Target, a MazF family protein from a Limosilactobacillus toxin-antitoxin system: MRTNQIYTAYVSWGLDGKRRPVLIVEDKNKNVFCYRITSKYKNKSERIKKNYFPLMDWKIEGLDKQSYIDVGDIIKLSKEHVSFRLVGELSIRDIEALVEFIRNRYEI

Starting nanobody (VHH): EVQLVESGGGLVQPGGSLRLSCAASGFFDFSNQVIGWVRRAPGKGEELVAYIDPFDDSTDYADSVKGRFTISADISKNTAYLQMNSLRVEDTAVYYCAKGRPFNPPDYAHWGQGTLVTVSS

Folding the sequences together gives this model.
Amino acid sequence: MRTNQIYTAYVSWGLDGKRRPVLIVEDKNKNVFCYRITSKYKNKSERIKKNYFPLMDWKIEGLDKQSYIDVGDIIKLSKEHVSFRLVGELSIRDIEALVEFIRNRYEI
Amino acid sequence: EVQLVESGGGLVQPGGSLRLSCAASGFFDFSNQVIGWVRRAPGKGEELVAYIDPFDDSTDYADSVKGRFTISADISKNTAYLQMNSLRVEDTAVYYCAKGRPFNPPDYAHWGQGTLVTVSS
């Protein structure tokens, strides 16, 4: 997996399970580090929303609706237990805007 | 220190309903955790009954309870709920609330005493 690719991640614990989009930050050894992606924005607190980067090119990036990257938390996923499926890659302008978004977070 | 407190168990007749609560204390933010309900019946192992991920409002259920149980969360109260309807004798168990990391099963081995649900005529 490469940085800035979008995958769906899936795990089931004896339930049906669900595939959810993630942005790849780093693929290292047996683990993948990623940001979570969601379309659920309106009902979040203002503190949470300031960590949500709005994707501009979500459609060509492989997502089916307006989506947000939560840069407030990097999650570590095991390749052994989590099934990944490639769905897309960030556009160049979303990469550039995301980098700026993350940098501005550190200035507070 | 974060603590999860289960409540709402009791004795109920078959076909009845109960609502379990799982309240969190401290600086815990449910929006970053998967919350699950697991149960342990006598002579049986742990069964993950339901979970919710408040990040995307996704829920899932064991086949044995699908259509009868509903999990929900109120982020503003740091509380998760399990509404149990149409209870059956086989739903008798100790019910535990557990938290977990995204895409990991909730760790129900460490979550205290649980709350007892007894369904009997």

Both chains are numbered sequentially, with no antibody scheme. The site on the target combines hydrophobic loop residues, Trp13 and Leu15, with a charged surface that includes Arg20, Arg36, Lys44 and Asp70. At the start, binder Leu48, Tyr51, Pro105 and Pro106 gather around target Trp13. In CDR2, Phe55 lies against target Arg36, Ile37, Thr38 and Asp70, while Asp53 and Asp56 pair with the two arginines. In CDR3, Phe103 covers a patch including target Ile75 and Leu77. Nothing here is measured: all structures and effects on binding are a model's predictions.

The first mutant has leucine in place of Pro54, glutamate in place of Asp57 and phenylalanine in place of Asn104. Pro54 makes a backbone hydrogen bond to target Lys44, while the other two graze target Lys40 and Trp13, respectively. The mutant outperforms the start in silico and becomes the parent. Leu54 keeps the bond, Phe104 stays peripheral, and Glu57 rests against target Lys40. Glutamate's extra reach may help, though no mutation is tested alone.

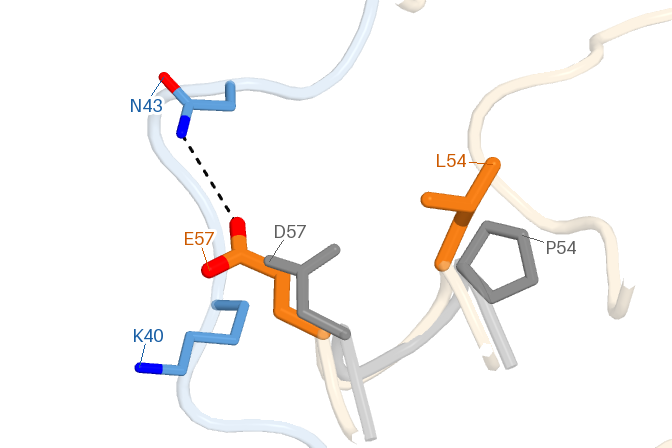
Glu57 and Leu54 near target Lys40 and Asn43, with old side chains gray, new ones orange and target residues blue. These views use one predicted model apiece and draw its polar contacts as dashes; the text goes by what most predictions agree on, which may be fewer bonds.

Next come tryptophan in place of Asp29 and glutamine in place of Pro102. Asp29, in CDR1, hydrogen-bonds to target Ser45 and touches Ile48; the CDR3 proline leans on target Arg36. Computed binding goes down sharply, and no reliable pose emerges. Added bulk or a loosened loop could be responsible, but there are no contacts to judge by.

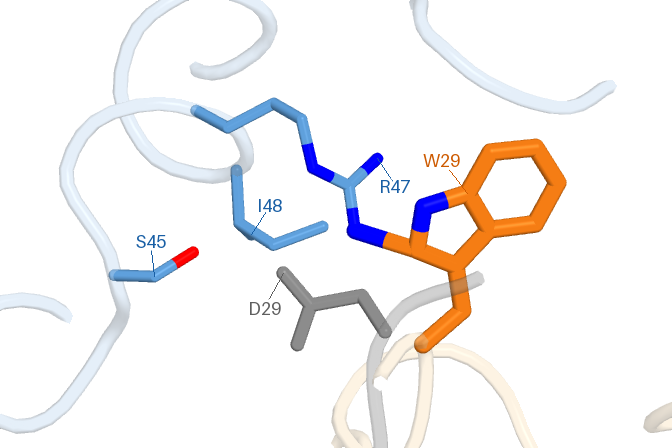
Tryptophan in place of Asp29, with target Ser45, Arg47 and Ile48.

Another mutant carries glutamate in place of Ser31, lysine in place of Asn32 and serine in place of Arg101. In CDR1, Ser31 has a backbone bond to target Lys44 and Asn32 meets target Ile48 and Tyr52; Arg101 has no lasting partner. The set is expected to enhance affinity and is carried forward. Glu31 hydrogen-bonds to target Ser45, and Lys32 forms salt bridges with target Asp70 and Asp73, which plausibly outweigh repulsion from nearby Arg36.

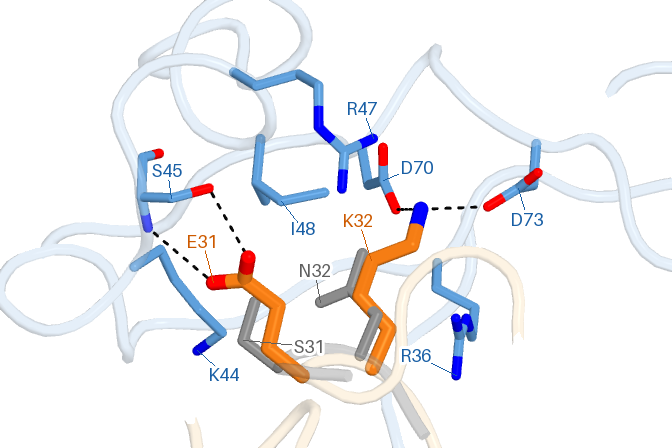
Lys32 and Glu31 among target Arg36, Ser45, Ile48, Asp70 and Asp73.

Aspartate in place of Glu57 is paired with valine in place of Phe103. In this parent, Glu57 touches target Lys40 and pairs with Lys44, while Phe103 covers target Ala9, Arg20, Ile75 and Leu77. The mutant underperforms in silico. Asp57 loses the salt bridge and Val103 retains only target Leu77, so either shortened side chain could be the cause.

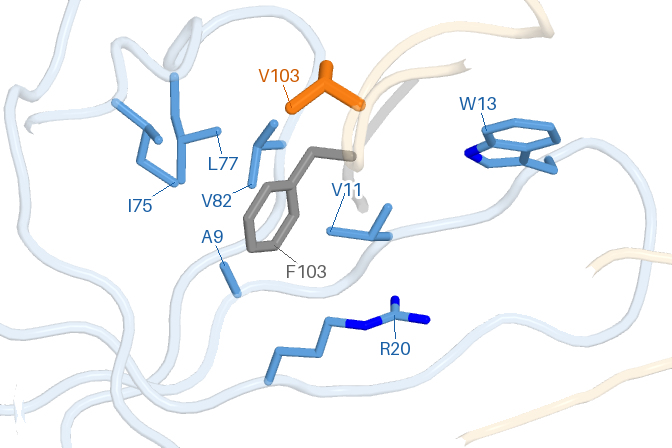
Valine in place of Phe103, beside target Ala9, Arg20, Ile75 and Leu77.

Tyrosine in place of Phe28 comes with isoleucine in place of Phe55 and glutamate in place of Pro102. Phe28 brushes target Arg47, Phe55 holds its starting contacts, and Pro102 now touches target Arg20. Computed binding goes down. Although Glu102 pairs with target Arg36, Ile55 loses target Ile37, Thr38 and Asp70, suggesting that a branched chain covers this surface less well than a flat ring.

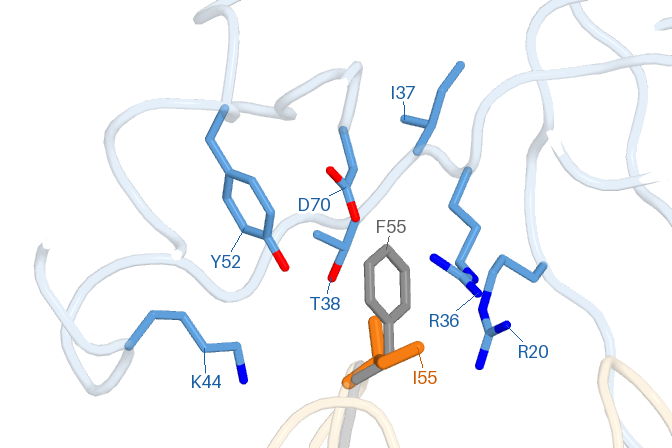
Isoleucine in place of Phe55, with target Arg20, Arg36, Ile37, Thr38 and Asp70.

Three starting residues return: asparagine in place of Lys32, aspartate in place of Glu57 and asparagine in place of Phe104. Lys32 pairs with target Asp70 and Asp73, Glu57 pairs with target Lys44, and Phe104 skims target Trp13 and Lys76. This is expected to reduce affinity greatly. Asn32 hydrogen-bonds to target Lys44 and Tyr52, and Asn104 makes a backbone bond to target Trp13, apparently poor compensation for the lost salt bridges.

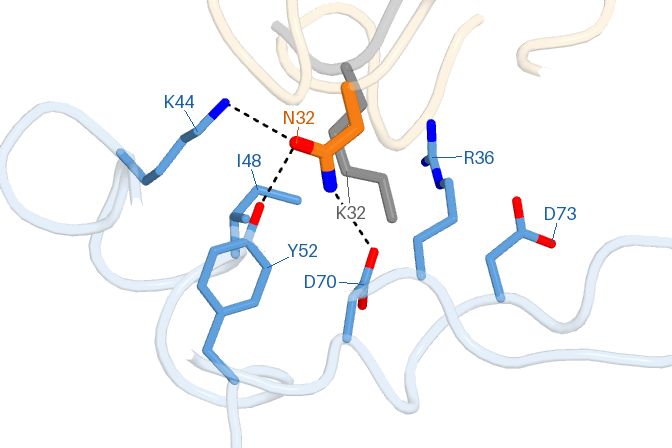
Asparagine in place of Lys32, near target Lys44, Tyr52, Asp70 and Asp73.

Within CDR2, asparagine goes in place of Tyr51, which lies on target Trp13 and Leu15, and tyrosine in place of Phe55, which adjoins target Arg36 to Thr38 and Asp70. In silico, the mutant underperforms by a wide margin. Asn51 hardly reaches the hydrophobic pair, and Tyr55 hydrogen-bonds to target Asp70 but leaves Ile37. The lost nonpolar packing probably costs more than the bond returns.

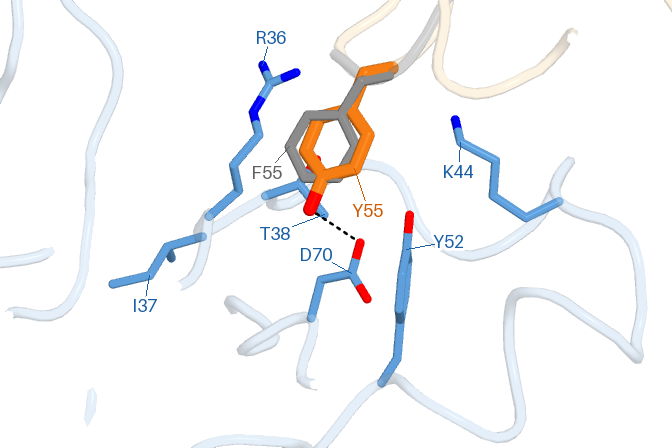
Tyrosine in place of Phe55, beside target Arg36, Ile37, Thr38 and Asp70.

The next mutant has aspartate in place of Glu57, glycine in place of Pro106 and aspartate in place of Ala109. Glu57 meets target Lys40 and Lys44, Pro106 sits on target Trp13, and Ala109 has no stable contact. Computed binding goes down. The bridge to target Lys44 disappears, Gly106 only grazes the tryptophan, and Asp109 finds no partner. Either loss might explain the result.

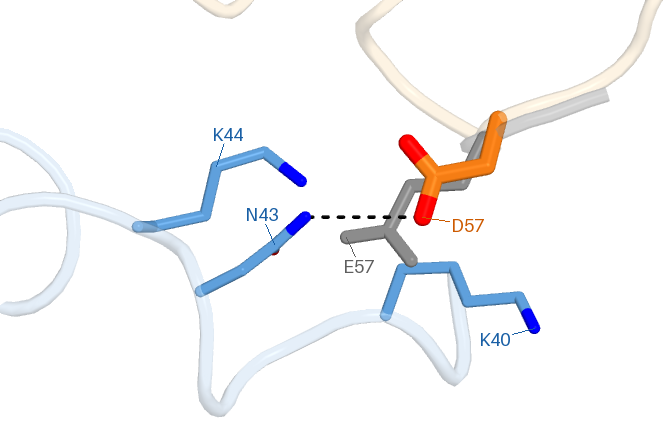
Aspartate in place of Glu57, with target Lys40, Asn43 and Lys44.

Arginine in place of Phe55, leucine in place of Asp56 and isoleucine in place of Phe103 are tried together. The two rings cover the patches around target Ile37 and Leu77, and Asp56 bridges to target Lys18 and Arg20. The mutant heavily underperforms in silico and cannot be placed with confidence. Removing an acid and adding a positive charge beside basic target residues is a plausible cause.

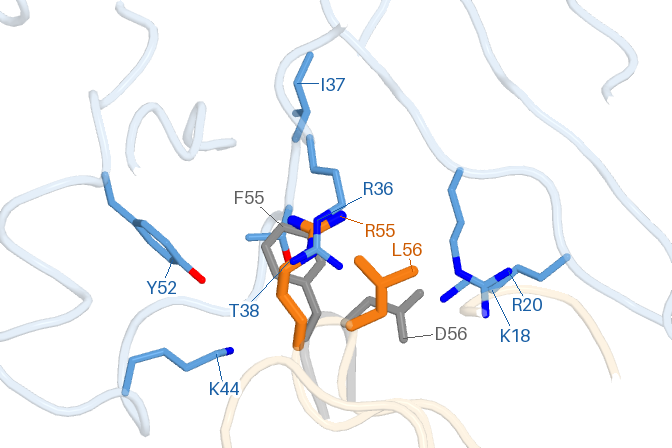
Arg55 and Leu56 laid onto the parent's pose, near target Lys18, Arg20, Arg36 and Lys44.

Then come aspartate in place of Glu31, arginine in place of Tyr51 and aspartate in place of Glu57. On the target, the old residues engage Ser45 and Ile48, Trp13 and Leu15, and Lys40 and Lys44, respectively. Computed binding goes down steeply. Arg51 gives up the hydrophobic packing and brings positive charge near target Arg20, a likely penalty. Asp31 also keeps less of the hold on target Ser45, and Asp57 lacks the salt bridge.

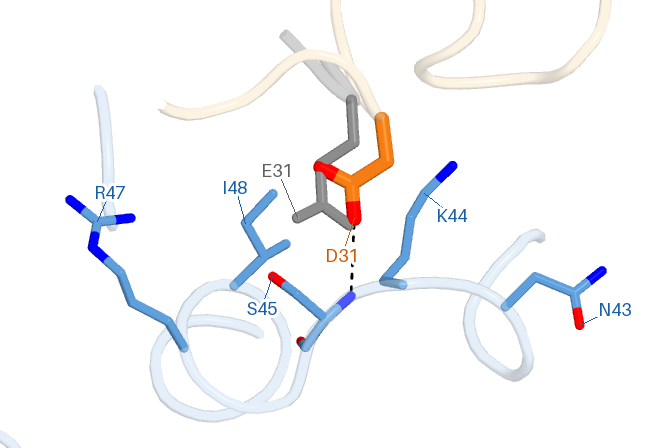
Aspartate in place of Glu31, beside target Lys44, Ser45 and Ile48.

Serine in place of Glu31 accompanies arginine in place of Lys32 and asparagine in place of Phe104. Glu31 bonds to target Ser45, Lys32 pairs with target Asp70 and Asp73, and Phe104 makes only glancing contact. The combination is expected to reduce affinity. Ser31 simply rests on target Lys44, while Arg32 bridges to target Asp70 but merely touches Asp73. The thinner polar network around CDR1 may be why.

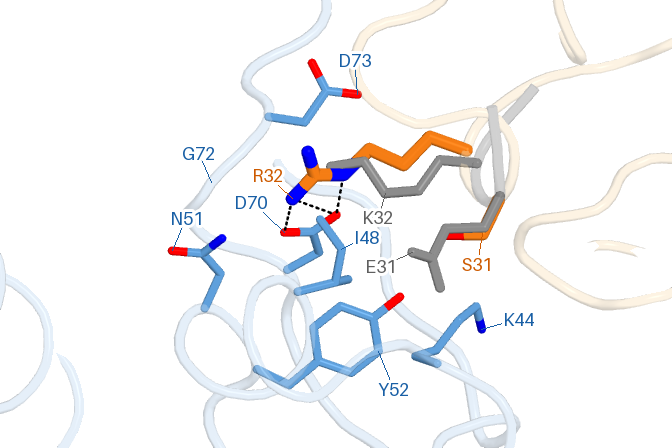
Arg32 and Ser31 with target Lys44, Ile48, Asp70 and Asp73.

Another mutant combines aspartate in place of Glu57, glycine in place of Phe103 and phenylalanine in place of Pro106. The old residues meet the target at Lys40 and Lys44, the Leu77 patch, and Trp13, respectively. It underperforms the parent in silico. Phe106 maintains contact with the tryptophan, but Gly103 scarcely touches the patch and Asp57 again misses the salt bridge. The possible costs cannot be separated.

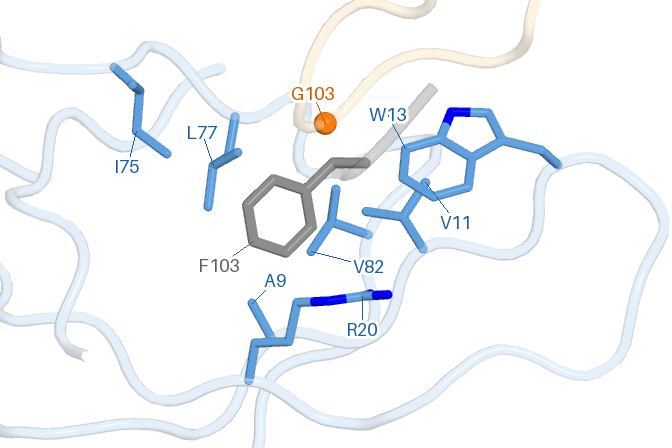
Glycine in place of Phe103, with target Ala9, Arg20, Ile75 and Leu77.

Serine in place of Glu31 now comes with glutamine in place of Pro102 and tryptophan in place of Phe104. Glu31 holds target Ser45, Pro102 touches target Arg20, and Phe104 sits at the rim. These mutations are expected to reduce affinity substantially. Gln102 hydrogen-bonds to target Arg36 and Trp104 reaches target His81, but the bonds to target Ser45 vanish. Binder Glu57 and Pro106 also lose contacts, hinting at a wider shift.

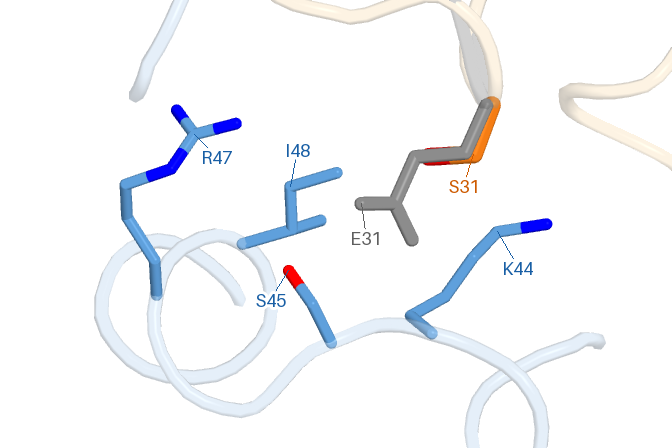
Serine in place of Glu31, near target Lys44, Ser45 and Ile48.

In CDR3, leucine goes in place of Gly100, which has no persistent contact, and glycine in place of Phe103, which covers target Ala9, Arg20, Ile75 and Leu77. Computed binding goes up, and this mutant becomes the parent. Leu100 settles against target Trp13, while Gly103 leaves the patch uncovered. Enclosing the tryptophan, perhaps helped by a more flexible loop, seems to make the ring at 103 dispensable.

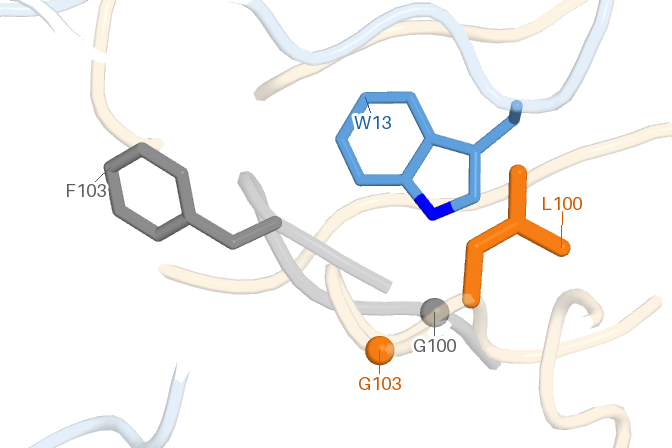
Leu100 and Gly103 with target Trp13, the old binder laid onto the new pose.

Methionine in place of Val34 is combined with histidine in place of Phe104 and aspartate in place of Pro106. Val34 and Pro106 flank target Trp13, and Phe104 brushes target His81. Computed binding is essentially unchanged, so the parent stays. Met34 keeps its contact and His104 bonds to the backbone of target Lys76. Asp106 leaves the tryptophan, but binder Pro105 takes up contact there, possibly compensating.

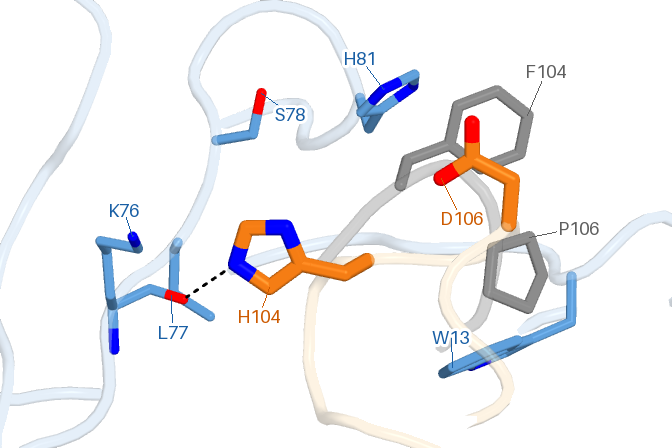
His104 and Asp106 near target Trp13, Lys76 and His81.

Next are threonine in place of Val34, tryptophan in place of Phe55 and glycine in place of Ser101. Val34 touches target Trp13, Ser101 has a backbone bond to it, and Phe55 lies along target Arg36 to Thr38. The mutant falls far below the parent in silico. Thr34 and Trp55 keep the packing, and Trp55 adds hydrogen bonds to target Tyr52 and Asp70. Gly101 loses its bond, but the contacts do not readily explain so large a drop.

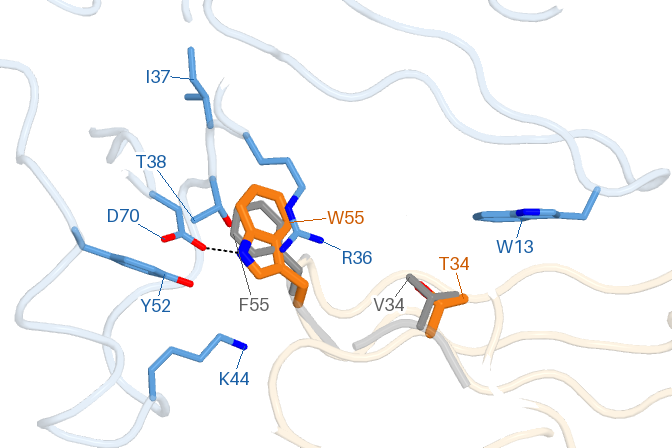
Trp55 and Thr34 with target Trp13, Arg36, Tyr52 and Asp70.

Phenylalanine in place of Val34 joins glutamate in place of Ser58 and leucine in place of Pro106. Val34 and Pro106 contact target Trp13, while Ser58 skims target Lys18 and Arg20. Predicted affinity holds about level, and the parent is retained. Phe34 reaches target Trp13 and Arg20, and Glu58 meets target Lys18. These gains may be offset as Leu106 draws back and binder Asp56 loses its bridge to target Arg20.

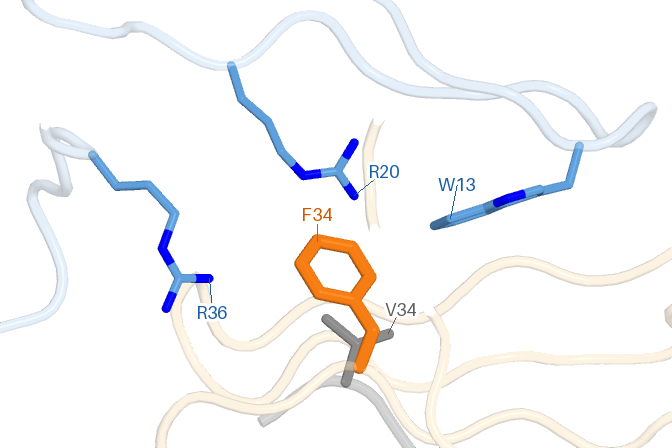
Phenylalanine in place of Val34, beside target Trp13, Arg20 and Arg36.

Another mutant has tyrosine in place of Val34, tryptophan in place of Ala50 and tyrosine in place of Leu100. Val34 and Leu100 press on target Trp13, and framework Ala50 grazes target Leu15. Computed binding goes down. Both tyrosines still contact target Trp13, but Trp50 finds no steady partner, and binder Tyr51 and Asp56 lose polar contacts. Three larger rings may crowd their neighbors.

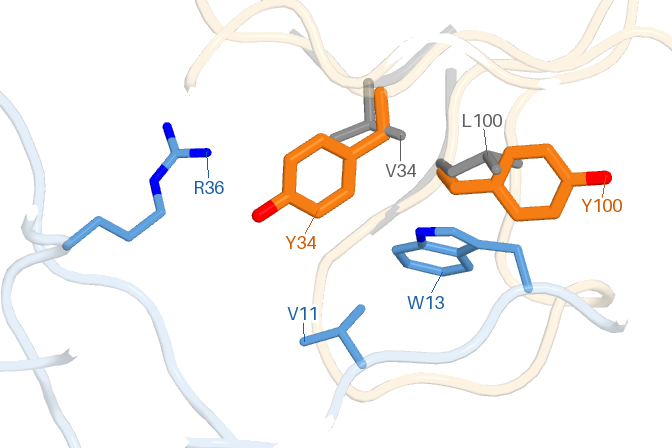
Tyr34 and Tyr100 with target Val11, Trp13 and Arg36.

Methionine in place of Val34 returns alongside arginine in place of Ser101 and glycine in place of Pro106. All three old residues engage target Trp13. The mutant roughly matches the parent in silico and is not adopted. Met34 preserves the packing, Gly106 largely loses it, and Arg101 approaches the like-charged target Lys76. New contacts from binder Ser58, Phe104 and Pro105 may restore the balance.

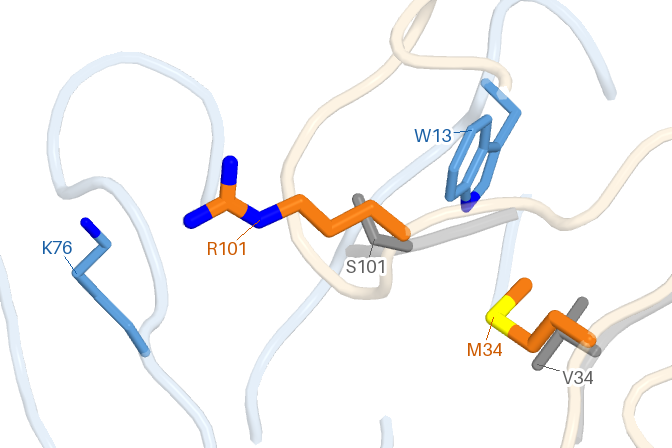
Met34 and Arg101 near target Trp13 and Lys76.

The best design carries Glu31, Lys32, Leu54, Glu57, Leu100, Ser101, Gly103 and Phe104. It far outperforms the start in silico, and its interface is predicted with confidence.

Final nanobody: EVQLVESGGGLVQPGGSLRLSCAASGFFDFEKQVIGWVRRAPGKGEELVAYIDLFDESTDYADSVKGRFTISADISKNTAYLQMNSLRVEDTAVYYCAKLSPGFPPDYAHWGQGTLVTVSS

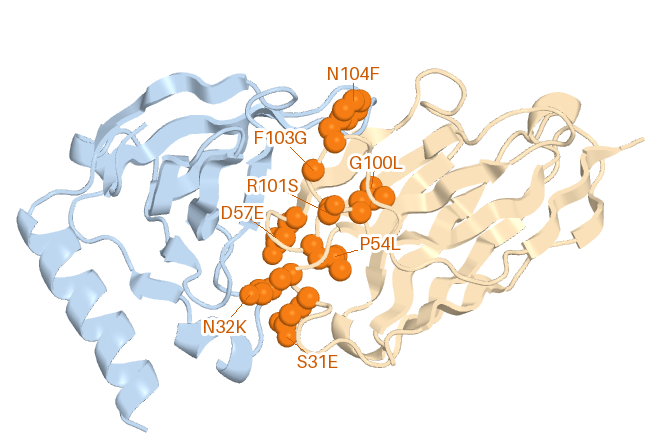
The whole final complex, with the target pale blue, the binder pale orange and side chains that differ from the start as orange spheres.

The predictions favor a binder that surrounds target Trp13 and Leu15 with hydrophobic side chains, here Val34, Leu48, Tyr51, Leu100 and Pro106, and lays Phe55 against target Arg36 to Thr38. They also favor matched polar groups with enough reach: Glu31 for target Ser45, Lys32 for target Asp70 and Asp73, Asp56 for target Lys18 and Arg20, and Glu57 for target Lys40 and Lys44. Binder positions 34, 104 and 106 accept some variety, and with Leu100 present, position 103 needs no ring.

The predictions disfavor mutants that shorten Glu31 or Glu57, replace Lys32, Phe55 or Pro102, put asparagine or arginine at 51, or load 34, 50 and 100 with large rings together. Because mutations always come in groups, each single-position preference is an inference.